# Designing a minibinder against cytochrome c from Pseudomonadota

Target sequence: MRHMMLVLSLLLPATLAQAQPPAPPQDTRQLVSMPDLPRSLMRSDMQDHLLALNEIIGHLAENKFDAAAETAEKRMGQSSMGKHAYIARGQGPGRFMPDTMRQMGWNMHDAATEFARVAKSGDQAKSLAALQQVTSSCAACHMSFRTR

Starting binder: MRLRDDVSDEEGFDYFRYMFGFDPDDEDGEGDAVIREVVRYLRQGRPDDAERALAEYLDEHPDDEAARAALAFVFA

A model of the two together, with the target as the first chain:
Amino acid sequence: MRHMMLVLSLLLPATLAQAQPPAPPQDTRQLVSMPDLPRSLMRSDMQDHLLALNEIIGHLAENKFDAAAETAEKRMGQSSMGKHAYIARGQGPGRFMPDTMRQMGWNMHDAATEFARVAKSGDQAKSLAALQQVTSSCAACHMSFRTR
Amino acid sequence: MRLRDDVSDEEGFDYFRYMFGFDPDDEDGEGDAVIREVVRYLRQGRPDDAERALAEYLDEHPDDEAARAALAFVFA
């Protein structure tokens, strides 16, 4: 009786083996670990930056160069960099970032301020070229780092 | 590294408070004083002087992690 019970348990699994779907591509970005508050503030800014880019493009499409410049400087430029200082209360994200990530963040804010100056000229081709430098800075960081 | 002319000093102070974790409620502290000095140097295009100010501060406050991160940023 003991030997018959062992044979029955070996017959079960062959009908449950099914082909797995292909694995999704691996995420090769560097994980940057930080506390919940600075991480949430950065993620909120990433959402706001996407909205700001959409508004800037809309303004340029209507030849509203001063409005495009104002949106860029206020939402993404160097004037925007410290807007969370009093919410963060000494729990800011920078000491959790690799040095290159901090420099990429600085480069994005500087590119947005430069776009704002260029856009005031009213030249579409120059404005789009300067806007490309902003989005290149976004891409450089987003292709290298993740927070989750 | 340079703060652009149309960025106010206070906006620069708030950047360093936020990014490096200086407590904005401690505005009278020596940490906030060195941030103000650093921001003024960066506005003038004098990053080497900003680095020196942070290094001198850290000699007296070696455990200030926010200032150490700021020094690494200015140095880069």
């Amino acid at each position: 009786m003991r030997h018959m019970m062992l044979v029955l348990s070996l017959l079960l699994p062959a009908t449950l083996a099914q082909a797995q779907p292909p694995a999704p591509p691996q995420d090769t970005r560097q994980l940057v670990s930080m506390p919940d508050l600075p991480r949430s503030l950065m993620r909120s800014d990433m959402q706001d930056h996407l909205l700001a880019l959409n508004e800037i493009i809309g303004h340029l499409a209507e030849n509203k160069f001063d409005a495009a410049a104002e949106t860029a400087e206020k939402r993404m430029g160097q004037s925007s960099m410290g807007k969370h200082a009093y919410i963060a209360r000494g729990q800011g994200p920078g000491r959790f970032m690799p040095d290159t990530m901090r420099q990429m963040g600085w480069n994005m804010h500087d590119a947005a301020t430069e776009f704002a100056r260029v856009a005031k000229s009213g030249d579409q081709a120059k404005s789009l070229a300067a806007l490309q430098q902003v989005t290149s800075s976004c891409a450089a960081c987003h292709m290298s780092f993740r927070t989750r | 590294m340079r703060l652009r002319d149309d960025v106010s000093d206070e906006e620069g102070f708030d950047y360093f408070r936020y990014m490096f974790g200086f407590d904005p409620d401690d505005e009278d502290g020596e940490g906030d004083a060195v941030i103000r000095e650093v921001v003024r140097y960066l506005r003038q295009g004098r990053p080497d002087d900003a680095e020196r100010a942070l290094a001198e501060y850290l000699d007296e406050h070696p455990d200030d992690e926010a200032a150490r991160a700021a020094l690494a940023f200015v140095f880069a």

Every structure and binding outcome described here is a computational prediction rather than a measurement.

## R4Y+Y18M

Q: Binder R4 forms salt bridges with target D110 and E114 and a backbone hydrogen bond to target Q78, while binder Y18 lies against target H84, A85, A88, G92 and P93. How does R4Y+Y18M compare with the incumbent, the best design so far?

A: Predicted binding is greatly reduced, and the model cannot place the variant reliably. Losing the charge, the broad aromatic ring or both could be responsible. The starting design remains the incumbent.

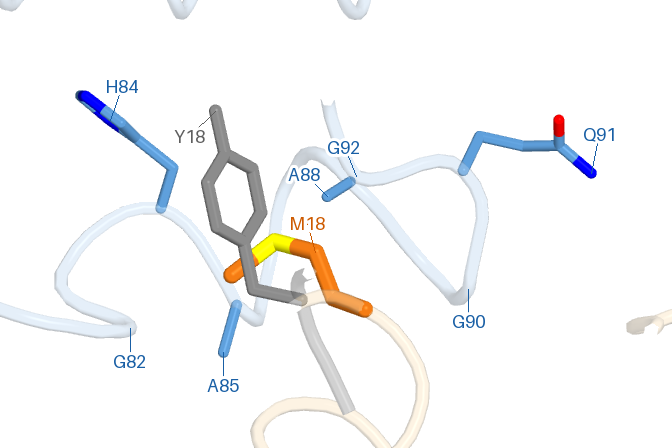
Binder Y18M near target H84, A85, A88 and G92, with the old side chain gray, the new one orange and target residues blue. Dashes in these pictures mark polar contacts in a single prediction; the text counts only contacts that most of the models share.

## D6N+F73R

Q: Binder D6 sits near the like-charged target E73, and binder F73 rests against target R102, Q103 and W106. What does D6N+F73R do?

A: The variant is far less likely to bind, by the model, and has no dependable pose. Placing arginine beside target R102 may cause repulsion, although this pair does not isolate that effect.

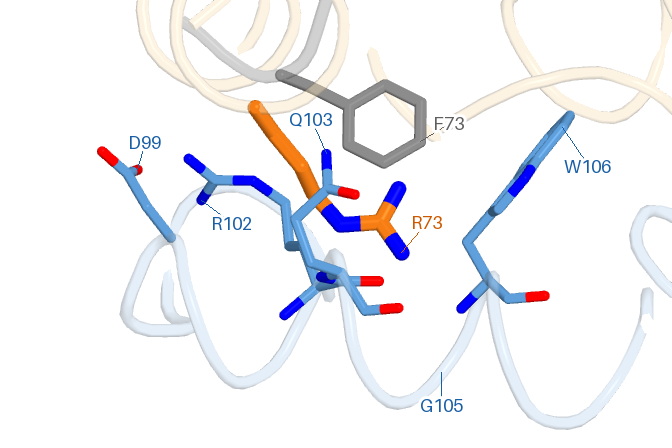
Binder F73R overlaid on the incumbent's pose, near target R102, Q103 and W106.

## R4K+F20Y

Q: Binder R4 pairs with target D110 and E114, and binder F20 touches target R102. How does the conservative pair R4K+F20Y fare?

A: It is computed to be highly unfavorable, leaving the binding geometry uncertain. Lysine keeps the charge but lacks arginine's forked hydrogen-bonding group, which may matter. The hydroxyl added at binder position 20 could equally be at fault.

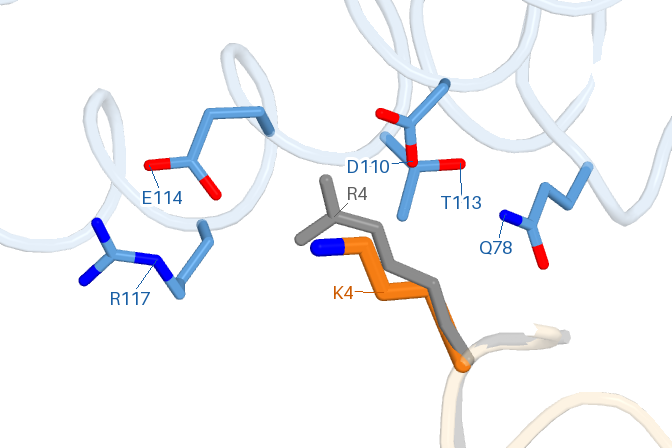
Binder R4K among target Q78, D110, T113, E114 and R117.

## R4G+E65I

Q: Besides its salt bridges, binder R4 leans on target Q78, T113 and E114, whereas binder E65 has no consistent target partner. What follows from R4G+E65I?

A: The pair is predicted to weaken binding sharply, and no trustworthy pose emerges. Glycine removes the whole side chain and makes the loop more flexible, a plausible cause, though E65I may contribute.

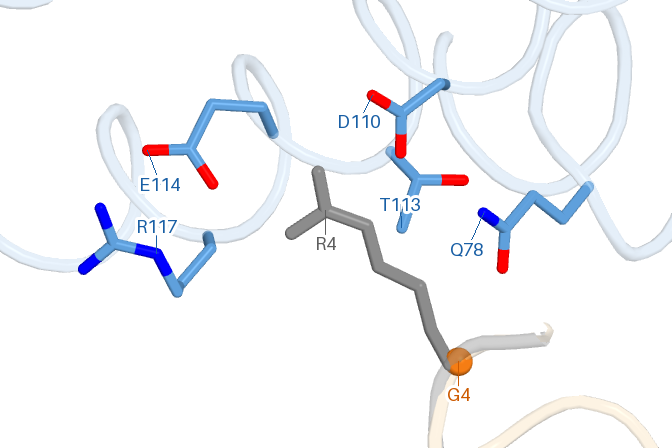
Binder R4G beside target Q78, D110, T113 and E114.

## R4V+M19R

Q: Binder R4 bridges target D110 and E114. Binder M19 nestles against target P93, G94 and M97, with a backbone hydrogen bond to G94. What is the effect of R4V+M19R?

A: Predicted binding is severely reduced, with no reliable placement. Valine cannot form salt bridges, and arginine brings charge to a largely nonpolar patch. Each R4 replacement has come with a second substitution, so its importance remains an inference.

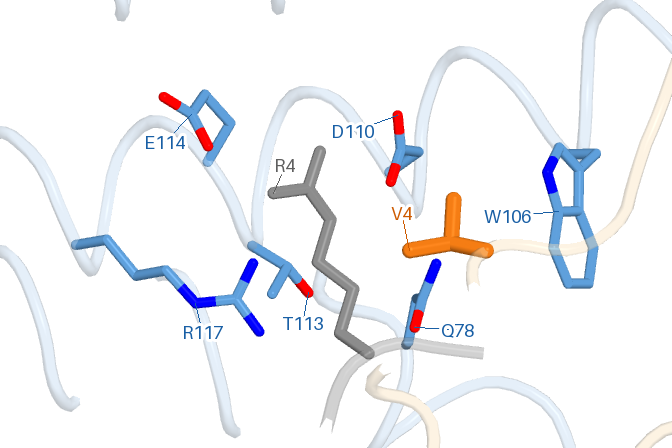
Binder R4V overlaid on the incumbent's pose, near target Q78, D110 and E114.

## R17L

Q: Binder R17 only grazes target A85 and Y86. What happens with R17L?

A: This substitution alone is predicted to impair binding severely, and the model finds no convincing pose. Such faint contacts do not explain the loss. The arginine may instead support the binder's own fold or charge balance.

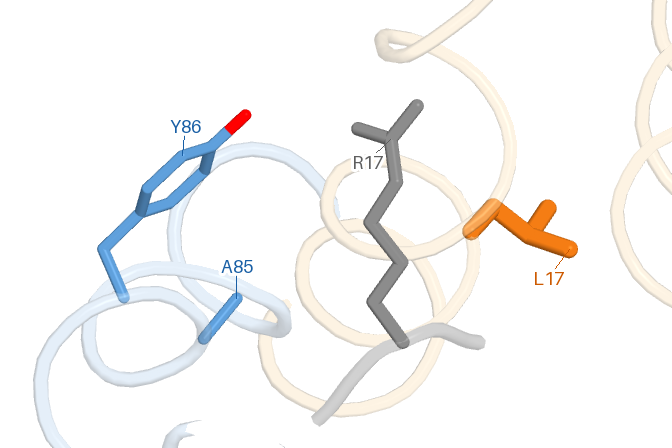
Binder R17L overlaid on the incumbent's pose, beside target A85 and Y86.

## E65D

Q: Binder E65 makes no lasting contact with the target. Does shortening it through E65D matter?

A: Predicted binding is essentially unchanged, so the incumbent stays. Aspartate also finds no regular partner, and because it keeps the negative charge, the target probably meets much the same surface.

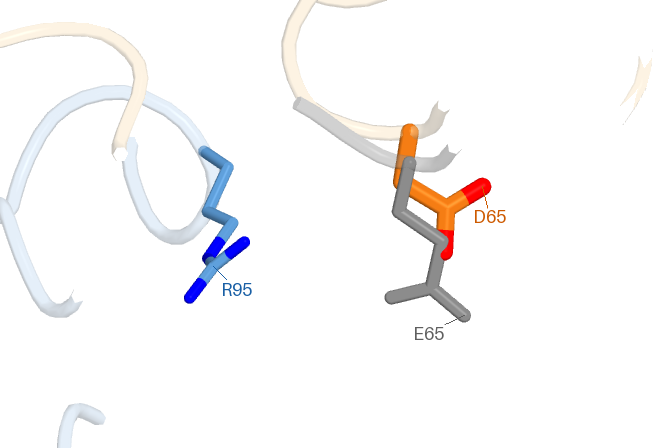
Binder E65D shown with target R95.

## V7T+E11Y

Q: Binder V7 rests on target Q78, and binder E11 on the neighboring target S79. How does V7T+E11Y compare?

A: By the model, the variant is much less likely to bind, and its pose is unresolved. Threonine keeps valine's shape but makes it polar, while tyrosine adds a bulky ring. Either could disturb the fit along this stretch.

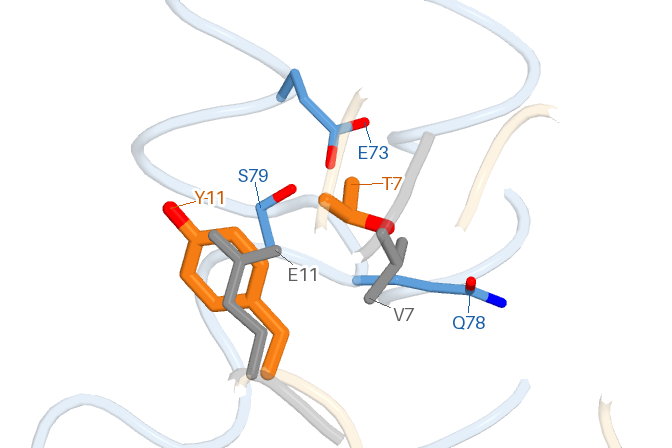
Binder V7T+E11Y overlaid on the incumbent's pose, near target E73, Q78 and S79.

## D6N+A69D

Q: Binder D6 faces the negative charge of target E73, and binder A69 touches target R95. What does D6N+A69D bring?

A: Predicted binding is improved, and this variant becomes the incumbent. Binder N6 hydrogen-bonds to target E73, while binder D69 lies against target R102. Replacing a repulsion with a hydrogen bond and putting an acid near arginines both make chemical sense, but their shares cannot be separated. The earlier loss with D6N+F73R now points more toward F73R.

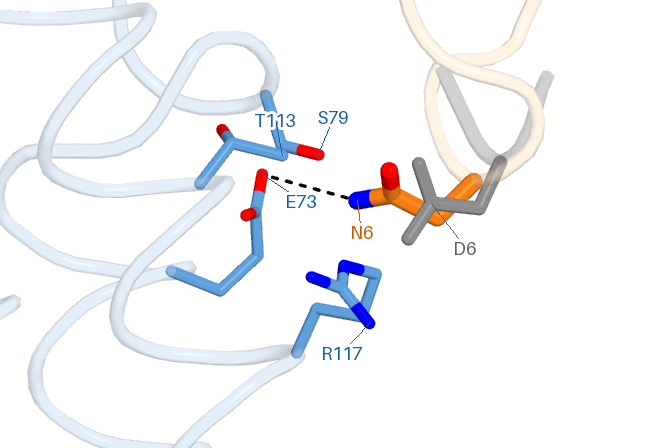
Binder D6N near target E73, S79, T113 and R117.

## Y18W+F73M

Q: Binder Y18 covers target H84, A85, A88, G92 and P93, and binder F73 contacts target R102, Q103 and W106. What comes of Y18W+F73M?

A: The pair is computed to be roughly neutral and is not kept. Binder W18 retains tyrosine's partners and also reaches target L41, while binder M73 holds target R102 and W106 but loses Q103. The backbone hydrogen bond of binder M19, which goes to target R95 in the incumbent, moves to G94. A gain and a loss may cancel, or both substitutions may matter little.

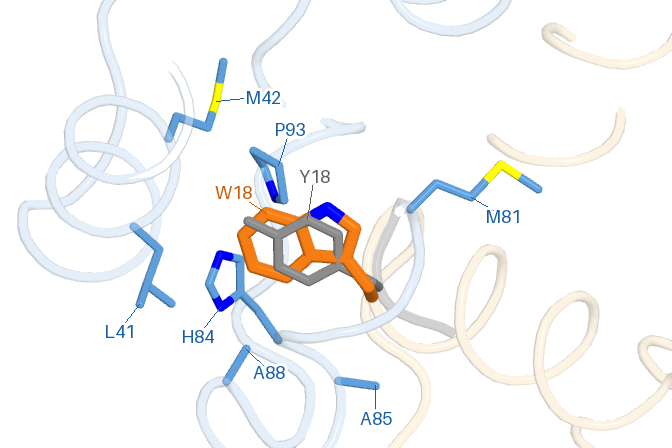
Binder Y18W among target L41, H84, A85, A88 and P93.

## Y18W+L71K

Q: Binder Y18 occupies the patch between target H84 and P93, while binder L71 has no regular target contact. How does Y18W+L71K fare?

A: It is predicted to strengthen binding, and both substitutions enter the incumbent. Binder W18 again reaches target L41, binder M19 gains the backbone hydrogen bond to target G94, and binder K71 stays clear of the target. Binder L3, D23 and P24 lose contact with target W106, R89 and A85, respectively. The larger ring probably fills the patch more fully, but lysine could also help indirectly through the binder's fold or charge.

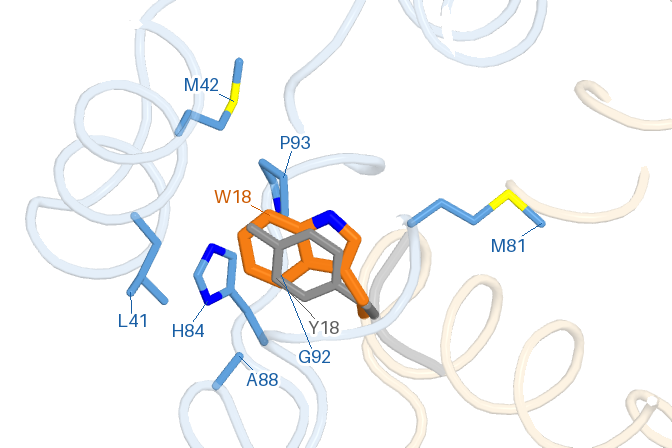
Binder Y18W beside target L41, M42, H84, A88 and P93.

## V7Q

Q: Binder V7 sits against target Q78. What does V7Q do by itself?

A: Predicted binding is drastically reduced, and the variant cannot be positioned with confidence. Together with the loss for V7T+E11Y, this suggests that the position needs a compact, nonpolar side chain.

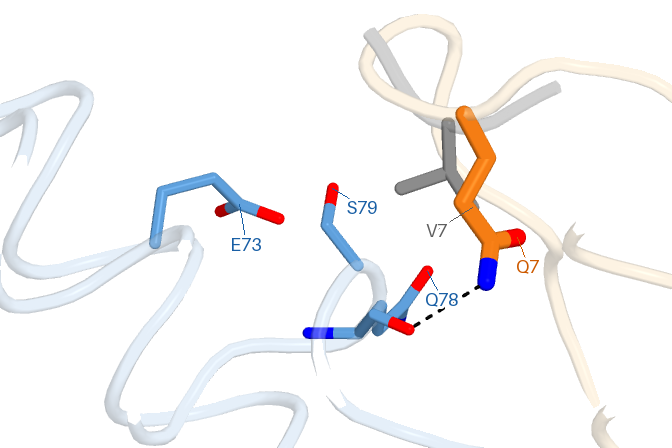
Binder V7Q near target E73, Q78 and S79.

## M1N

Q: Binder M1 lies against the ring of target W106. What is the result of M1N?

A: The substitution is computed to be unfavorable and is dropped. Binder N1 still touches target W106 and forms hydrogen bonds to it and to target Q103. These may not repay the cost of stripping water from an amide and giving up methionine's nonpolar contact.

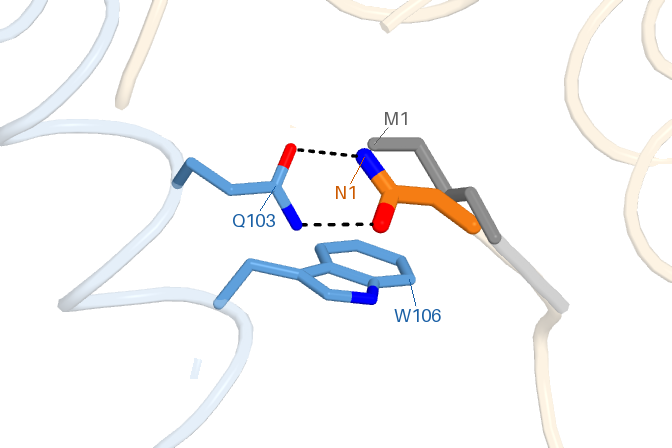
Binder M1N beside target Q103 and W106.

## D14H+D69Y

Q: Binder D14 contacts target G82 and A85, and in the incumbent binder D69 only brushes target R95 and R102. How does D14H+D69Y compare?

A: The variant is less likely to bind, by the model. Binder H14 adds a hydrogen bond to target Y86, and binder Y69 settles against target R95. Elsewhere, binder L3 regains target W106, while binder M19 loses its packing against target G94. Removing two acids near an arginine-rich surface may outweigh the new contacts, though neither substitution is tested alone.

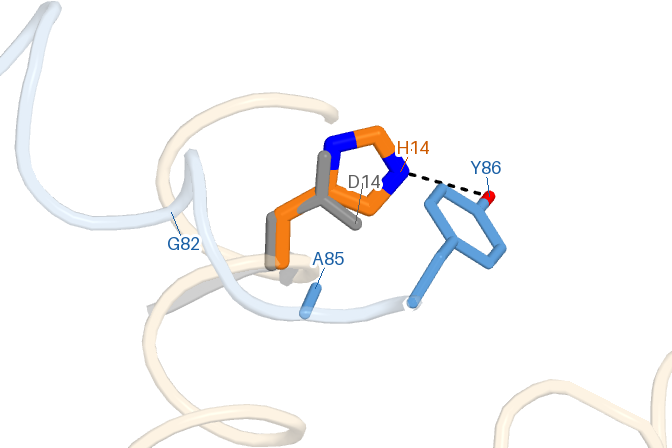
Binder D14H near target G82, A85 and Y86.

## E11Q

Q: Binder E11 leans on target S79. Does removing its charge with E11Q make a difference?

A: Predicted binding is about the same, and the incumbent stands. Binder Q11 keeps the contact and adds a hydrogen bond to the backbone of target S79. The charge appears dispensable here, and the extra bond brings no evident benefit.

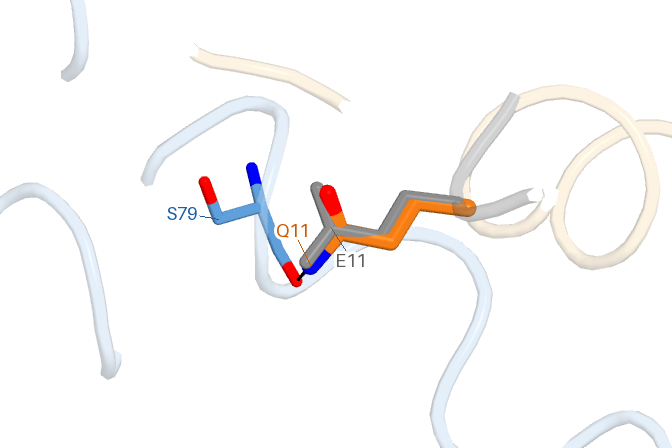
Binder E11Q next to target S79.

## E11M+D23Q

Q: Binder E11 touches target S79, and binder D23 lies at the fringe of target R89 and G90. What follows from E11M+D23Q?

A: The pair is predicted to impair binding heavily, with no credible pose. Since E11Q is tolerated, the lost charge at position 11 is an unlikely cause. Methionine may suit that polar spot poorly, or binder D23 may be needed to shape its loop or attract target R89.

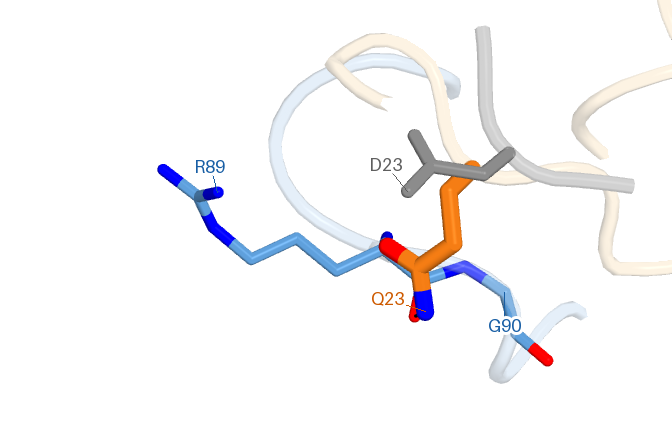
Binder D23Q near target R89 and G90.

## A72S

Q: Binder A72 makes only glancing contact with target D99. What does adding a hydroxyl through A72S do?

A: It is predicted to improve binding, and the variant becomes the incumbent. Binder S72 forms a hydrogen bond with target R102. As the only substitution, it earns the credit, probably because serine offers the arginine a partner while adding little bulk.

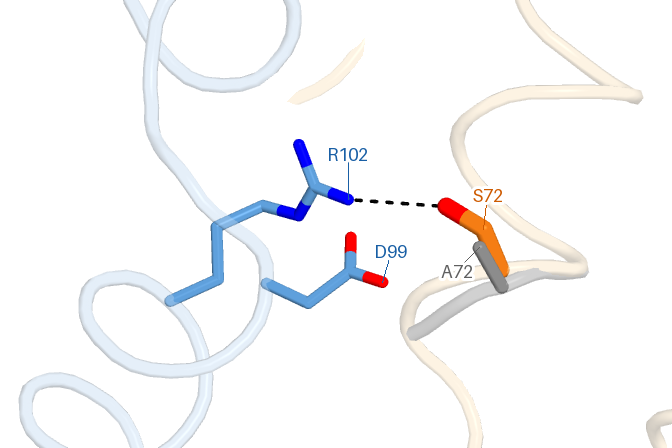
Binder A72S beside target D99 and R102.

## E65S

Q: In the incumbent, binder E65 is just within reach of target R95. How does E65S fare?

A: Predicted binding is reduced, so the substitution is not kept. Binder S65 touches target R95 just as faintly, and the contacts offer no explanation. A longer-range attraction to the arginine may be lost, which would fit the earlier tolerance of E65D.

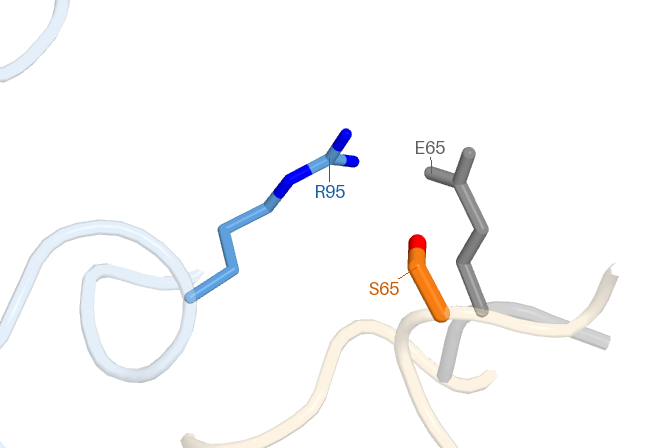
Binder E65S shown with target R95.

## E11A+E65S

Q: Binder E11 rests against target S79, and binder E65 skims target R95. What happens with E11A+E65S?

A: The combination is computed to be about neutral and is not adopted. Binder A11 only grazes target Q78, S79 and M81, and binder S65 has no consistent partner. Binder D69 gains a salt bridge to target R102, and binder W18 reaches target G82. Binder F73 trades target W106 for D99, while binder M19 loses target M97. Because E65S alone is predicted to weaken binding, E11A seems to compensate, perhaps by letting the binder settle differently.

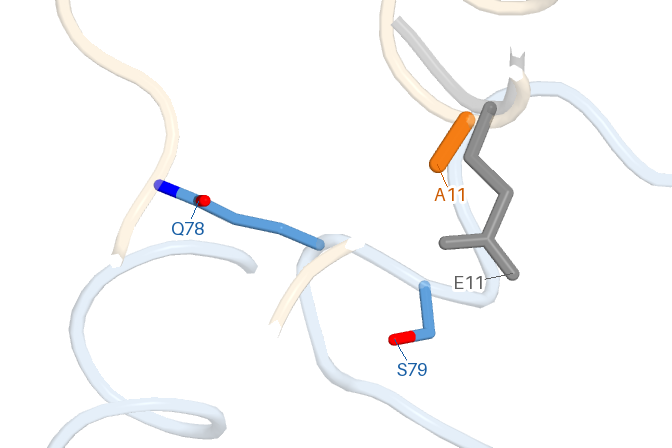
Binder E11A near target Q78 and S79.

## The final design

The best design overall carries D6N+Y18W+A69D+L71K+A72S. It is far more likely to bind than the starting design, by the model, and its interface is predicted with confidence.

Final binder: MRLRDNVSDEEGFDYFRWMFGFDPDDEDGEGDAVIREVVRYLRQGRPDDAERALAEYLDEHPDDEAARDAKSFVFA

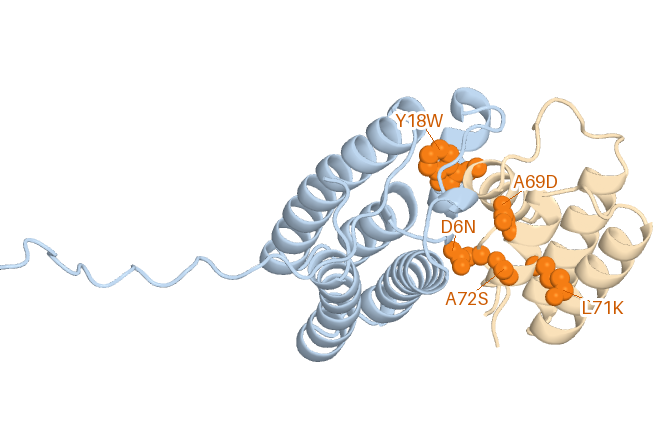
The whole final complex, with the target pale blue, the binder pale orange and side chains that differ from the start as orange spheres.

## What this target wants from a binder

The predictions favor a large aromatic at binder position 18, with tryptophan spanning target L41, H84, A85, A88, G92 and P93. Beside it, binder M19 fits against target P93, G94 and M97. Target W106 appears to prefer nonpolar or aromatic neighbors, supplied by binder M1, Y15, F73 and F75.

Around this core, the predictions favor matched polar partners: binder R4 for target D110 and E114, a neutral N6 for target E73, and a small hydroxyl at position 72 for target R102. Binder D25 pairs with target R89, and acids at binder positions 65 and 69 seem to suit the region of target R95 and R102. Only the preferences at positions 1, 7, 17, 65 and 72, and the tolerance of glutamine at 11, rest on single substitutions.

The predictions argue against polar replacements for binder M1 or V7, and against leucine in place of binder R17, despite its sparse contacts. With less certainty, they discourage replacing binder R4 or D23, putting arginine at 19 or 73, or placing a large hydrophobic side chain at 11. An added hydrogen bond is not enough in itself: the model favors one most clearly where it leaves the nonpolar contacts undisturbed.